# Side-chain replacements in a minibinder against a plant glutaredoxin-domain protein

The target is a glutaredoxin domain-containing protein from the flowering plant group Pentapetalae.

Target sequence: MDVVTGLVAEKPVVIFSKSSCCMSHSINSLICSFGANPTVYELDQIPNGRQIERALLQLGCQPSVPAVFIGQEFIGGANEVMSLQVRNELVPLLIRSKAIWIWNKSK

Starting minibinder, 86 residues: GIRMEEGEDDYLIVAERVSDRKFRKIRKMIRELMKENDLEYELRYKRRGGDVEEFILRILDEPSKFHRASDVFPLIFMRAYRIINN

Co-folded model of the target and the binder:
């Protein structure tokens, strides 16, 4: 199993980031605002970060961060997430992937 | 279109083939949001036939303003996207 596949397994949202990357933090903040709890890997702060970054580049993620996985599917970087958001497709994807849920029960 | 690009330590919003009217609206929106959030920025553009062939917004990132810049990036993108496509 390649390293990226292992890291995203059984996690509804994974964001690969760097601590200095404002765009990665913007994407994380946006997704959190809908009630999700992303798993964030700061590639500049973990030992195998360069290995992971090379794998992300091979997936076509340029720049390498942010790299966003929802429901274990590679979504892409900031532009791809924002495209979903401007089309109002991001929240439905989060719901389908069990990253968030909507509680509509009332008395 | 409009897109985000990552520079070394800064983020760029880049747009192409924008009418002068839409660009003026975008420029005013940027100025107001940056002032409200006390953020620094650079806006460069080039014109062709009265319209804007390309503009590039560079949002300058300072550590003390990091969370504020993080909130503003997607807001500017969404508003500019809607202006360009409406």

The site on the target comprises loop residues S20 and C21, the helical residues C22, M23, H25, S26 and I27, and a second helical patch of A78, N79, M82, S83, Q85, V86 and R87.

All structures and binding outcomes here are computed predictions, and none comes from an experiment. Each mutant carries a replacement in the binder and is compared with the working design, the best sequence up to that point.

## F77->S

Imagine a binder that differs from the starting design only by F77->S. How does its affinity compare?

Result: Predicted affinity is lower, so F77 stays. This phenylalanine in the binder's second helix rests against target M82, and with serine the binder has no reliable placement. A small polar side chain probably cannot replace the ring's hydrophobic contact.

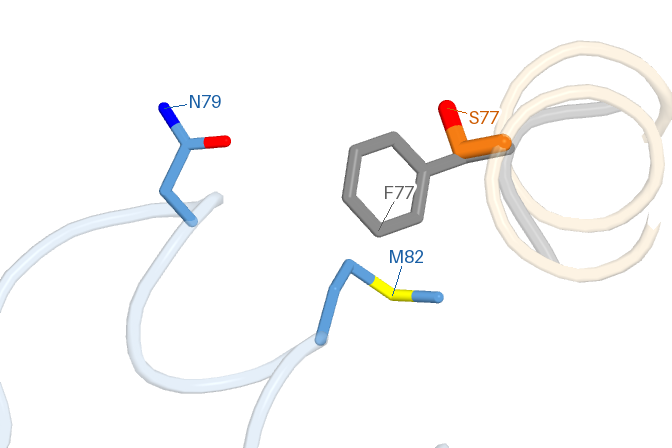
F77->S laid onto the earlier pose near target N79 and M82, with the old side chain gray, the new one orange and target residues blue. These views use one predicted model apiece and draw its polar contacts as dashes; the text counts only contacts that most of the models share.

## F73->N

True or false: does F73->N strengthen binding?

Result: False; predicted binding is essentially unchanged, and F73 is kept. The ring, on the second helix, lies against target M23, whereas asparagine only grazes target C22, M23 and S26. Other contacts rearrange, perhaps compensating: binder Y11 moves its hydrogen bond from the backbone of target C22 to that of V65.

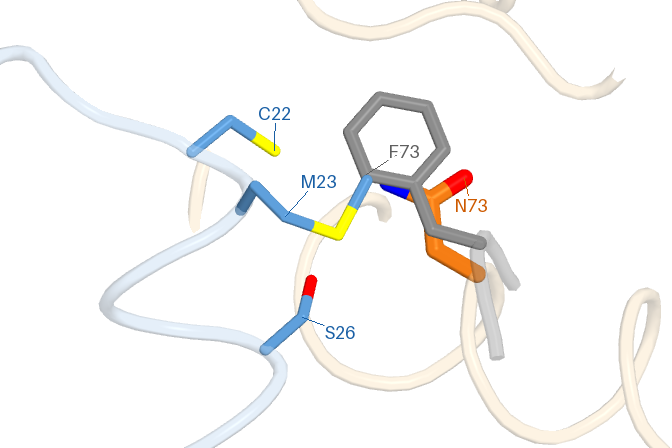
F73->N with target C22, M23 and S26.

## D61->K

What is the binding outcome of D61->K?

Result: A predicted improvement, and K61 joins the working design. This loop position hardly reaches the target, skimming C22 as aspartate and S20 as lysine. Meanwhile binder E6 leaves target P63 for C21 and C22, gaining a hydrogen bond to the C22 backbone as binder Y11 loses its own. The benefit may therefore be indirect.

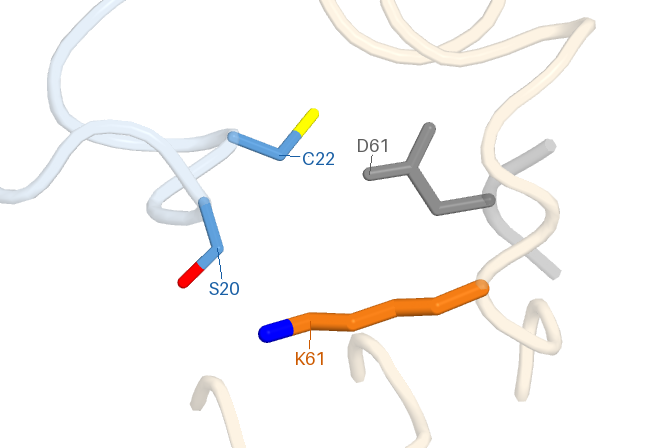
D61->K with target S20 and C22.

## E6->D

Does the E6->D mutant outperform the working design?

Result: No, it is predicted to underperform, and E6 remains. From the first strand, glutamate lies along target C21, C22 and M23 and hydrogen bonds to the backbone of C22 and M23. Aspartate yields no dependable bound arrangement. It has the same charge but is one carbon shorter, which suggests that reach matters.

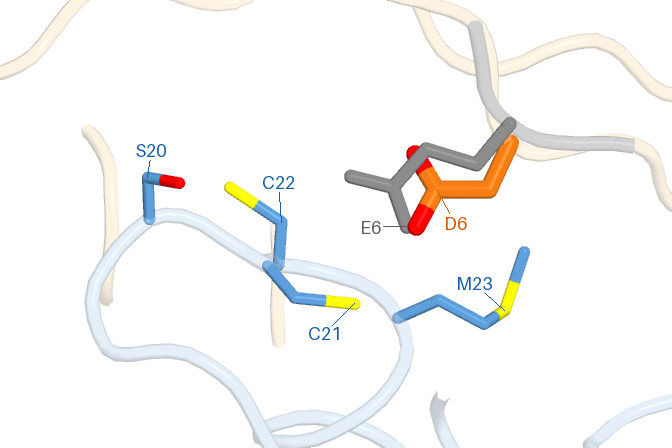
E6->D with target S20, C21, C22 and M23.

## D71->N

Were the binder to carry D71->N, how would it fare?

Result: Likely on par with the working design, which keeps D71. The aspartate, on the second helix, only brushes target S29, and asparagine makes no lasting contact. The charge seems to contribute little in this pose.

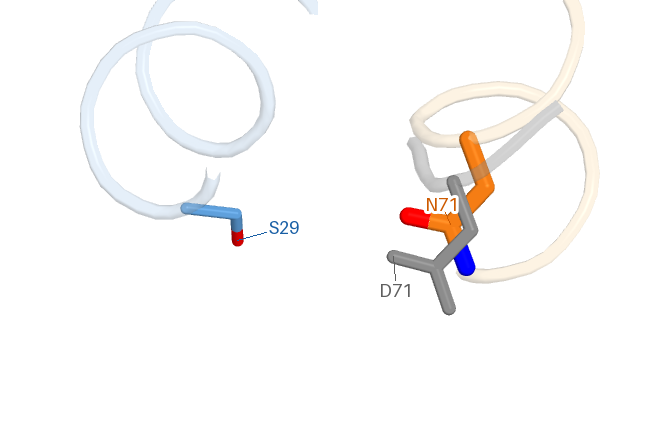
D71->N with target S29.

## S70->L

How does S70->L affect the bound state?

Result: The modelled bound state is destabilised, so S70 stays. This second-helix residue forms a backbone hydrogen bond with target S26, while the leucine mutant cannot be placed with confidence. The helix may pass too close to the target to admit a larger side chain.

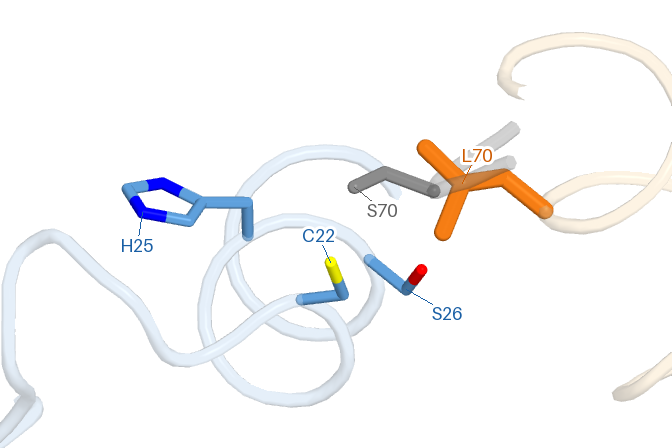
S70->L with target C22, H25 and S26.

## F73->A

Suppose the only change is F73->A. How does affinity compare?

Result: Predicted affinity is far lower, and F73 is retained. Alanine removes the ring that meets target M23, and no convincing complex emerges. Since asparagine is tolerated, the position appears to need more bulk than a methyl group, though not necessarily a ring.

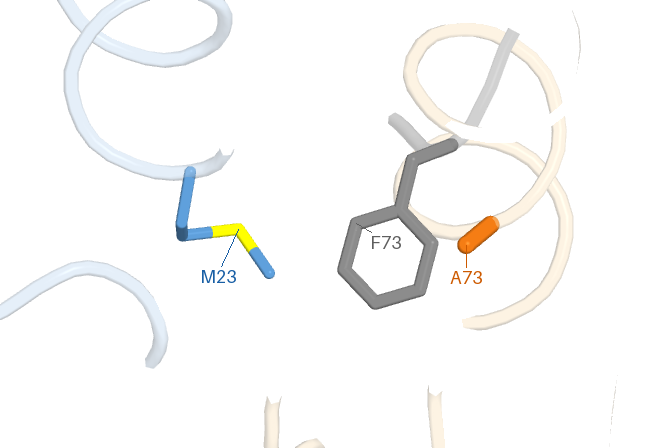
F73->A with target M23.

## R3->H

True or false: does R3->H tighten binding?

Result: False; computed binding is about the same, and R3 stays. Arginine and histidine alike make only glancing contact with target N79, so this first-strand position probably lies at the margin of the interface.

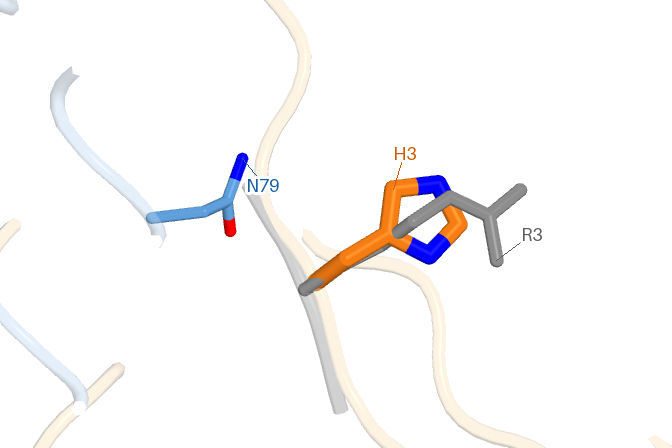
R3->H with target N79.

## P74->L

What does P74->L do to binding?

Result: It brings a predicted improvement and is carried forward. Proline in the second helix contacts target S26 and M82, and leucine keeps both while adding M23. The pose shifts: binder S70 gains a hydrogen bond to the backbone of target C22, and binder E6 loses its bond there. Leucine plausibly fills the space between the methionines better, and it generally suits a helix better than proline.

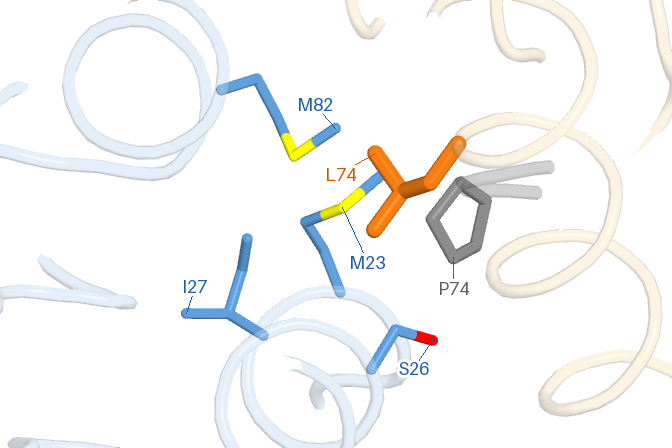
P74->L with target M23, S26, I27 and M82.

## S70->K

Does the S70->K mutant bind better than the working design?

Result: No, it is predicted to bind far worse and is set aside. Serine now nestles against target C22 and M23, hydrogen bonding to the C22 backbone and to S26. With lysine, the binder's position becomes uncertain, probably because a long, charged chain cannot fit this close approach.

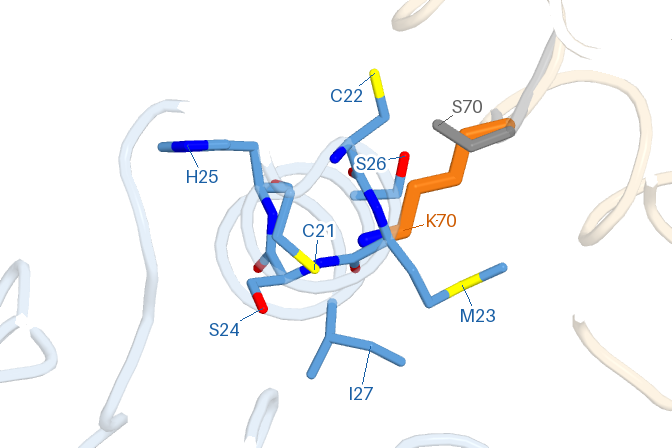
S70->K laid onto the earlier pose, with target C21 through I27.

## L74->R

How would the binder fare with L74->R?

Result: Far worse in the prediction, so L74 remains. Leucine sits among target M23, S26 and M82, whereas arginine leaves no trustworthy pose. Burying a large, charged group between methionines is likely to be costly.

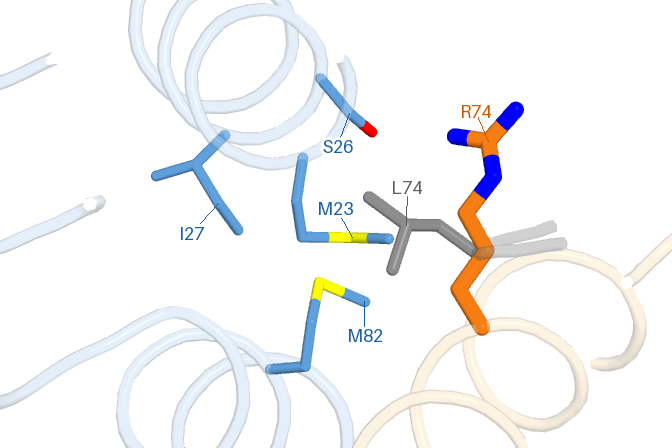
L74->R with target M23, S26, I27 and M82.

## S70->Y

What is the impact of S70->Y on the bound state?

Result: The computed bound state is strongly destabilised, and S70 is kept. Serine's hydrogen bonds to target C22 and S26 give way to an unresolved placement. Tyrosine also has a hydroxyl, but on a bulky ring. Taken with leucine and lysine, this points to a size limit.

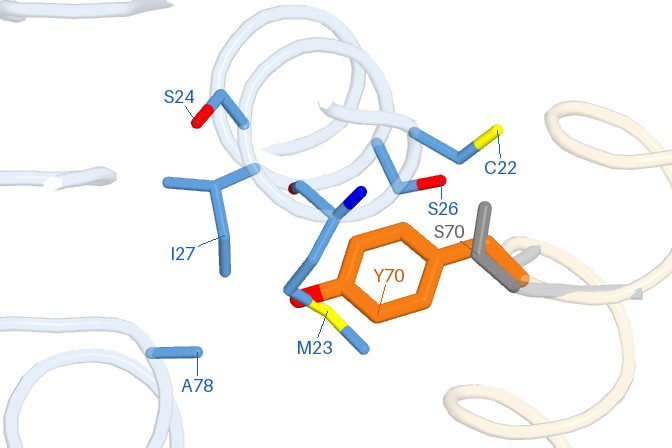
S70->Y laid onto the earlier pose, with target residues including C22, M23, S26 and A78.

## F66->A

Picture the working design with F66->A. Where does its affinity stand?

Result: Predicted affinity is higher, and A66 is adopted. Both side chains touch target C22 from the second helix, and binder M4 regains a contact with target A78 that was lost with P74->L. Removing the ring may let the binder settle more comfortably, although the contacts offer only a partial explanation.

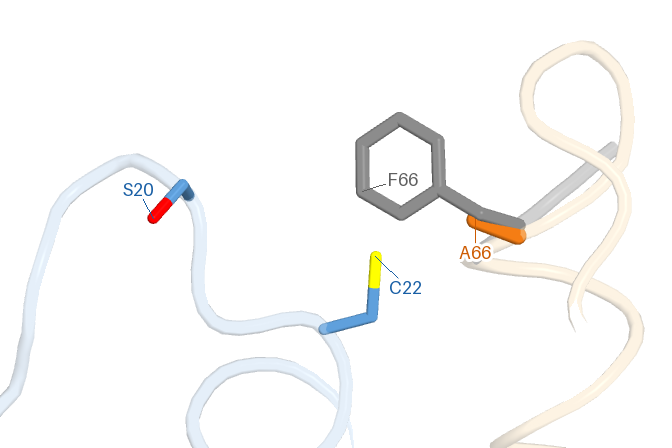
F66->A with target S20 and C22.

## Y11->F

True or false: does Y11->F improve binding?

Result: False; modelled binding is roughly unchanged, so Y11 stays. On the second strand, tyrosine contacts target M23, and phenylalanine reaches C22 as well. Binder E6 gains contacts with target C21 and C22, but binder H67 and F77 lose theirs with target C22 and V86, respectively. The hydroxyl seems dispensable here.

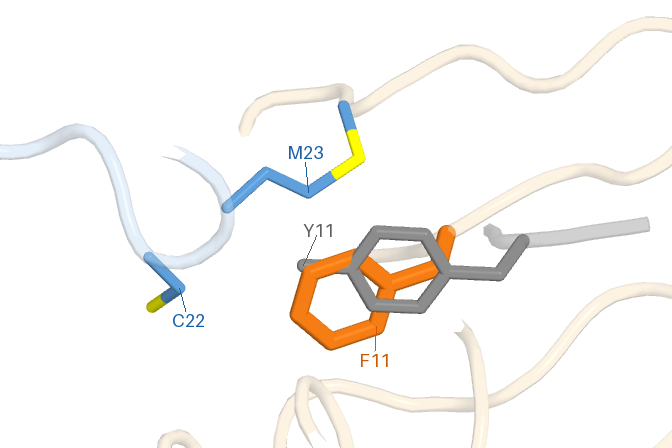
Y11->F with target C22 and M23.

## D71->E

What happens to binding with D71->E?

Result: A predicted reduction, and D71 is retained. In the current pose, aspartate hydrogen bonds with target S26 through both backbone and side chain. Glutamate still bonds to S26 and leans against it, but the backbone bond disappears. As asparagine is tolerated in the earlier pose, the extra length may be the difficulty.

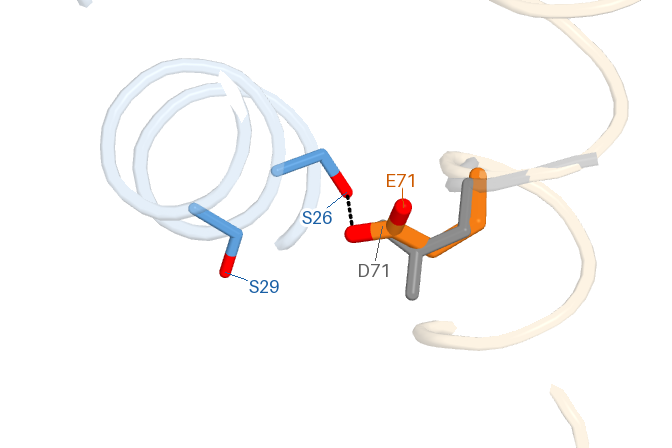
D71->E with target S26 and S29.

## D10->L

Does the D10->L mutant outperform the working design?

Result: Yes, by a large predicted margin, and it becomes the working design. Aspartate on the second strand has no persistent target contact, and leucine merely grazes target M23. Binder E6 recovers its contacts with target C21 and C22, including the backbone hydrogen bond, while binder Y11, S70 and L74 lose touch with target M23. Removing a charge near the methionine may help, but the direct contact does not explain so large a gain.

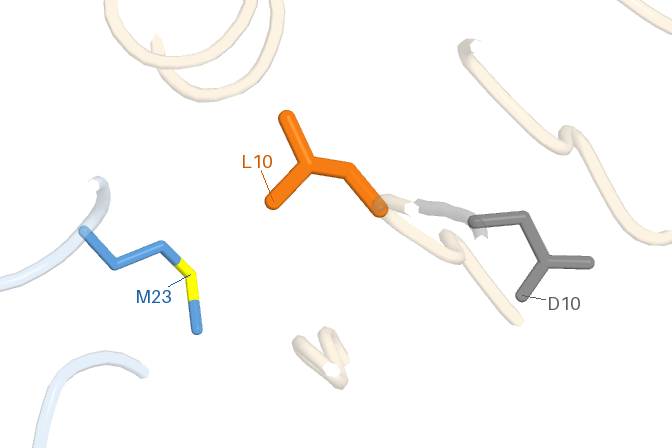
D10->L with target M23.

## K61->V

Were the binder to carry K61->V, how would it compare?

Result: It is expected to be on par, so K61 stays. Lysine now touches target C22, while valine has no steady contact and binder L10 closes in on target C22 and M23. The earlier gain at this loop position may owe more to losing aspartate than to adding a positive charge.

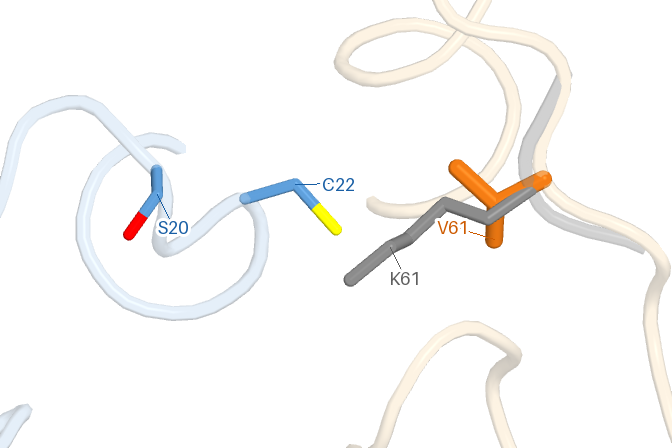
K61->V with target S20 and C22.

## D10->L/D61->K/F66->A/P74->L

Which design ranks highest overall?

The binder carrying these four replacements does. It is predicted to bind far better than the start, and its interface is modelled with confidence.

Final sequence: GIRMEEGEDLYLIVAERVSDRKFRKIRKMIRELMKENDLEYELRYKRRGGDVEEFILRILKEPSKAHRASDVFLLIFMRAYRIINN

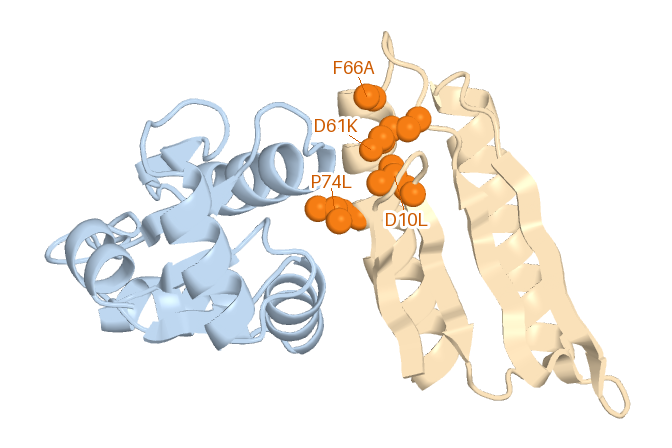
The final complex, with the target pale blue, the binder pale orange and side chains that differ from the start as orange spheres.

## What does this target want from a binder?

The predictions favor a hydrophobic helix face, with binder F73 against target M23 and binder L74, F77, M78 and Y81 spread over target M82 and V86. Leucine is preferred to proline at binder position 74, while position 73 tolerates asparagine.

Polar contacts appear to depend on fit. Binder E6 has the length to reach the backbone of target C22 and M23, and the compact binder residues S70 and D71 hydrogen bond to target S26. Binder M4 meets target A78, N79 and M82, and binder H67 meets target C22 and H25, though neither position is varied.

Around this core, the predictions favor leucine at binder position 10, alanine at 66, and lysine or valine at 61. They argue against aspartate at 6, 10 or 61, bulky residues at 70, glutamate at 71, alanine at 73, arginine at 74 and serine at 77.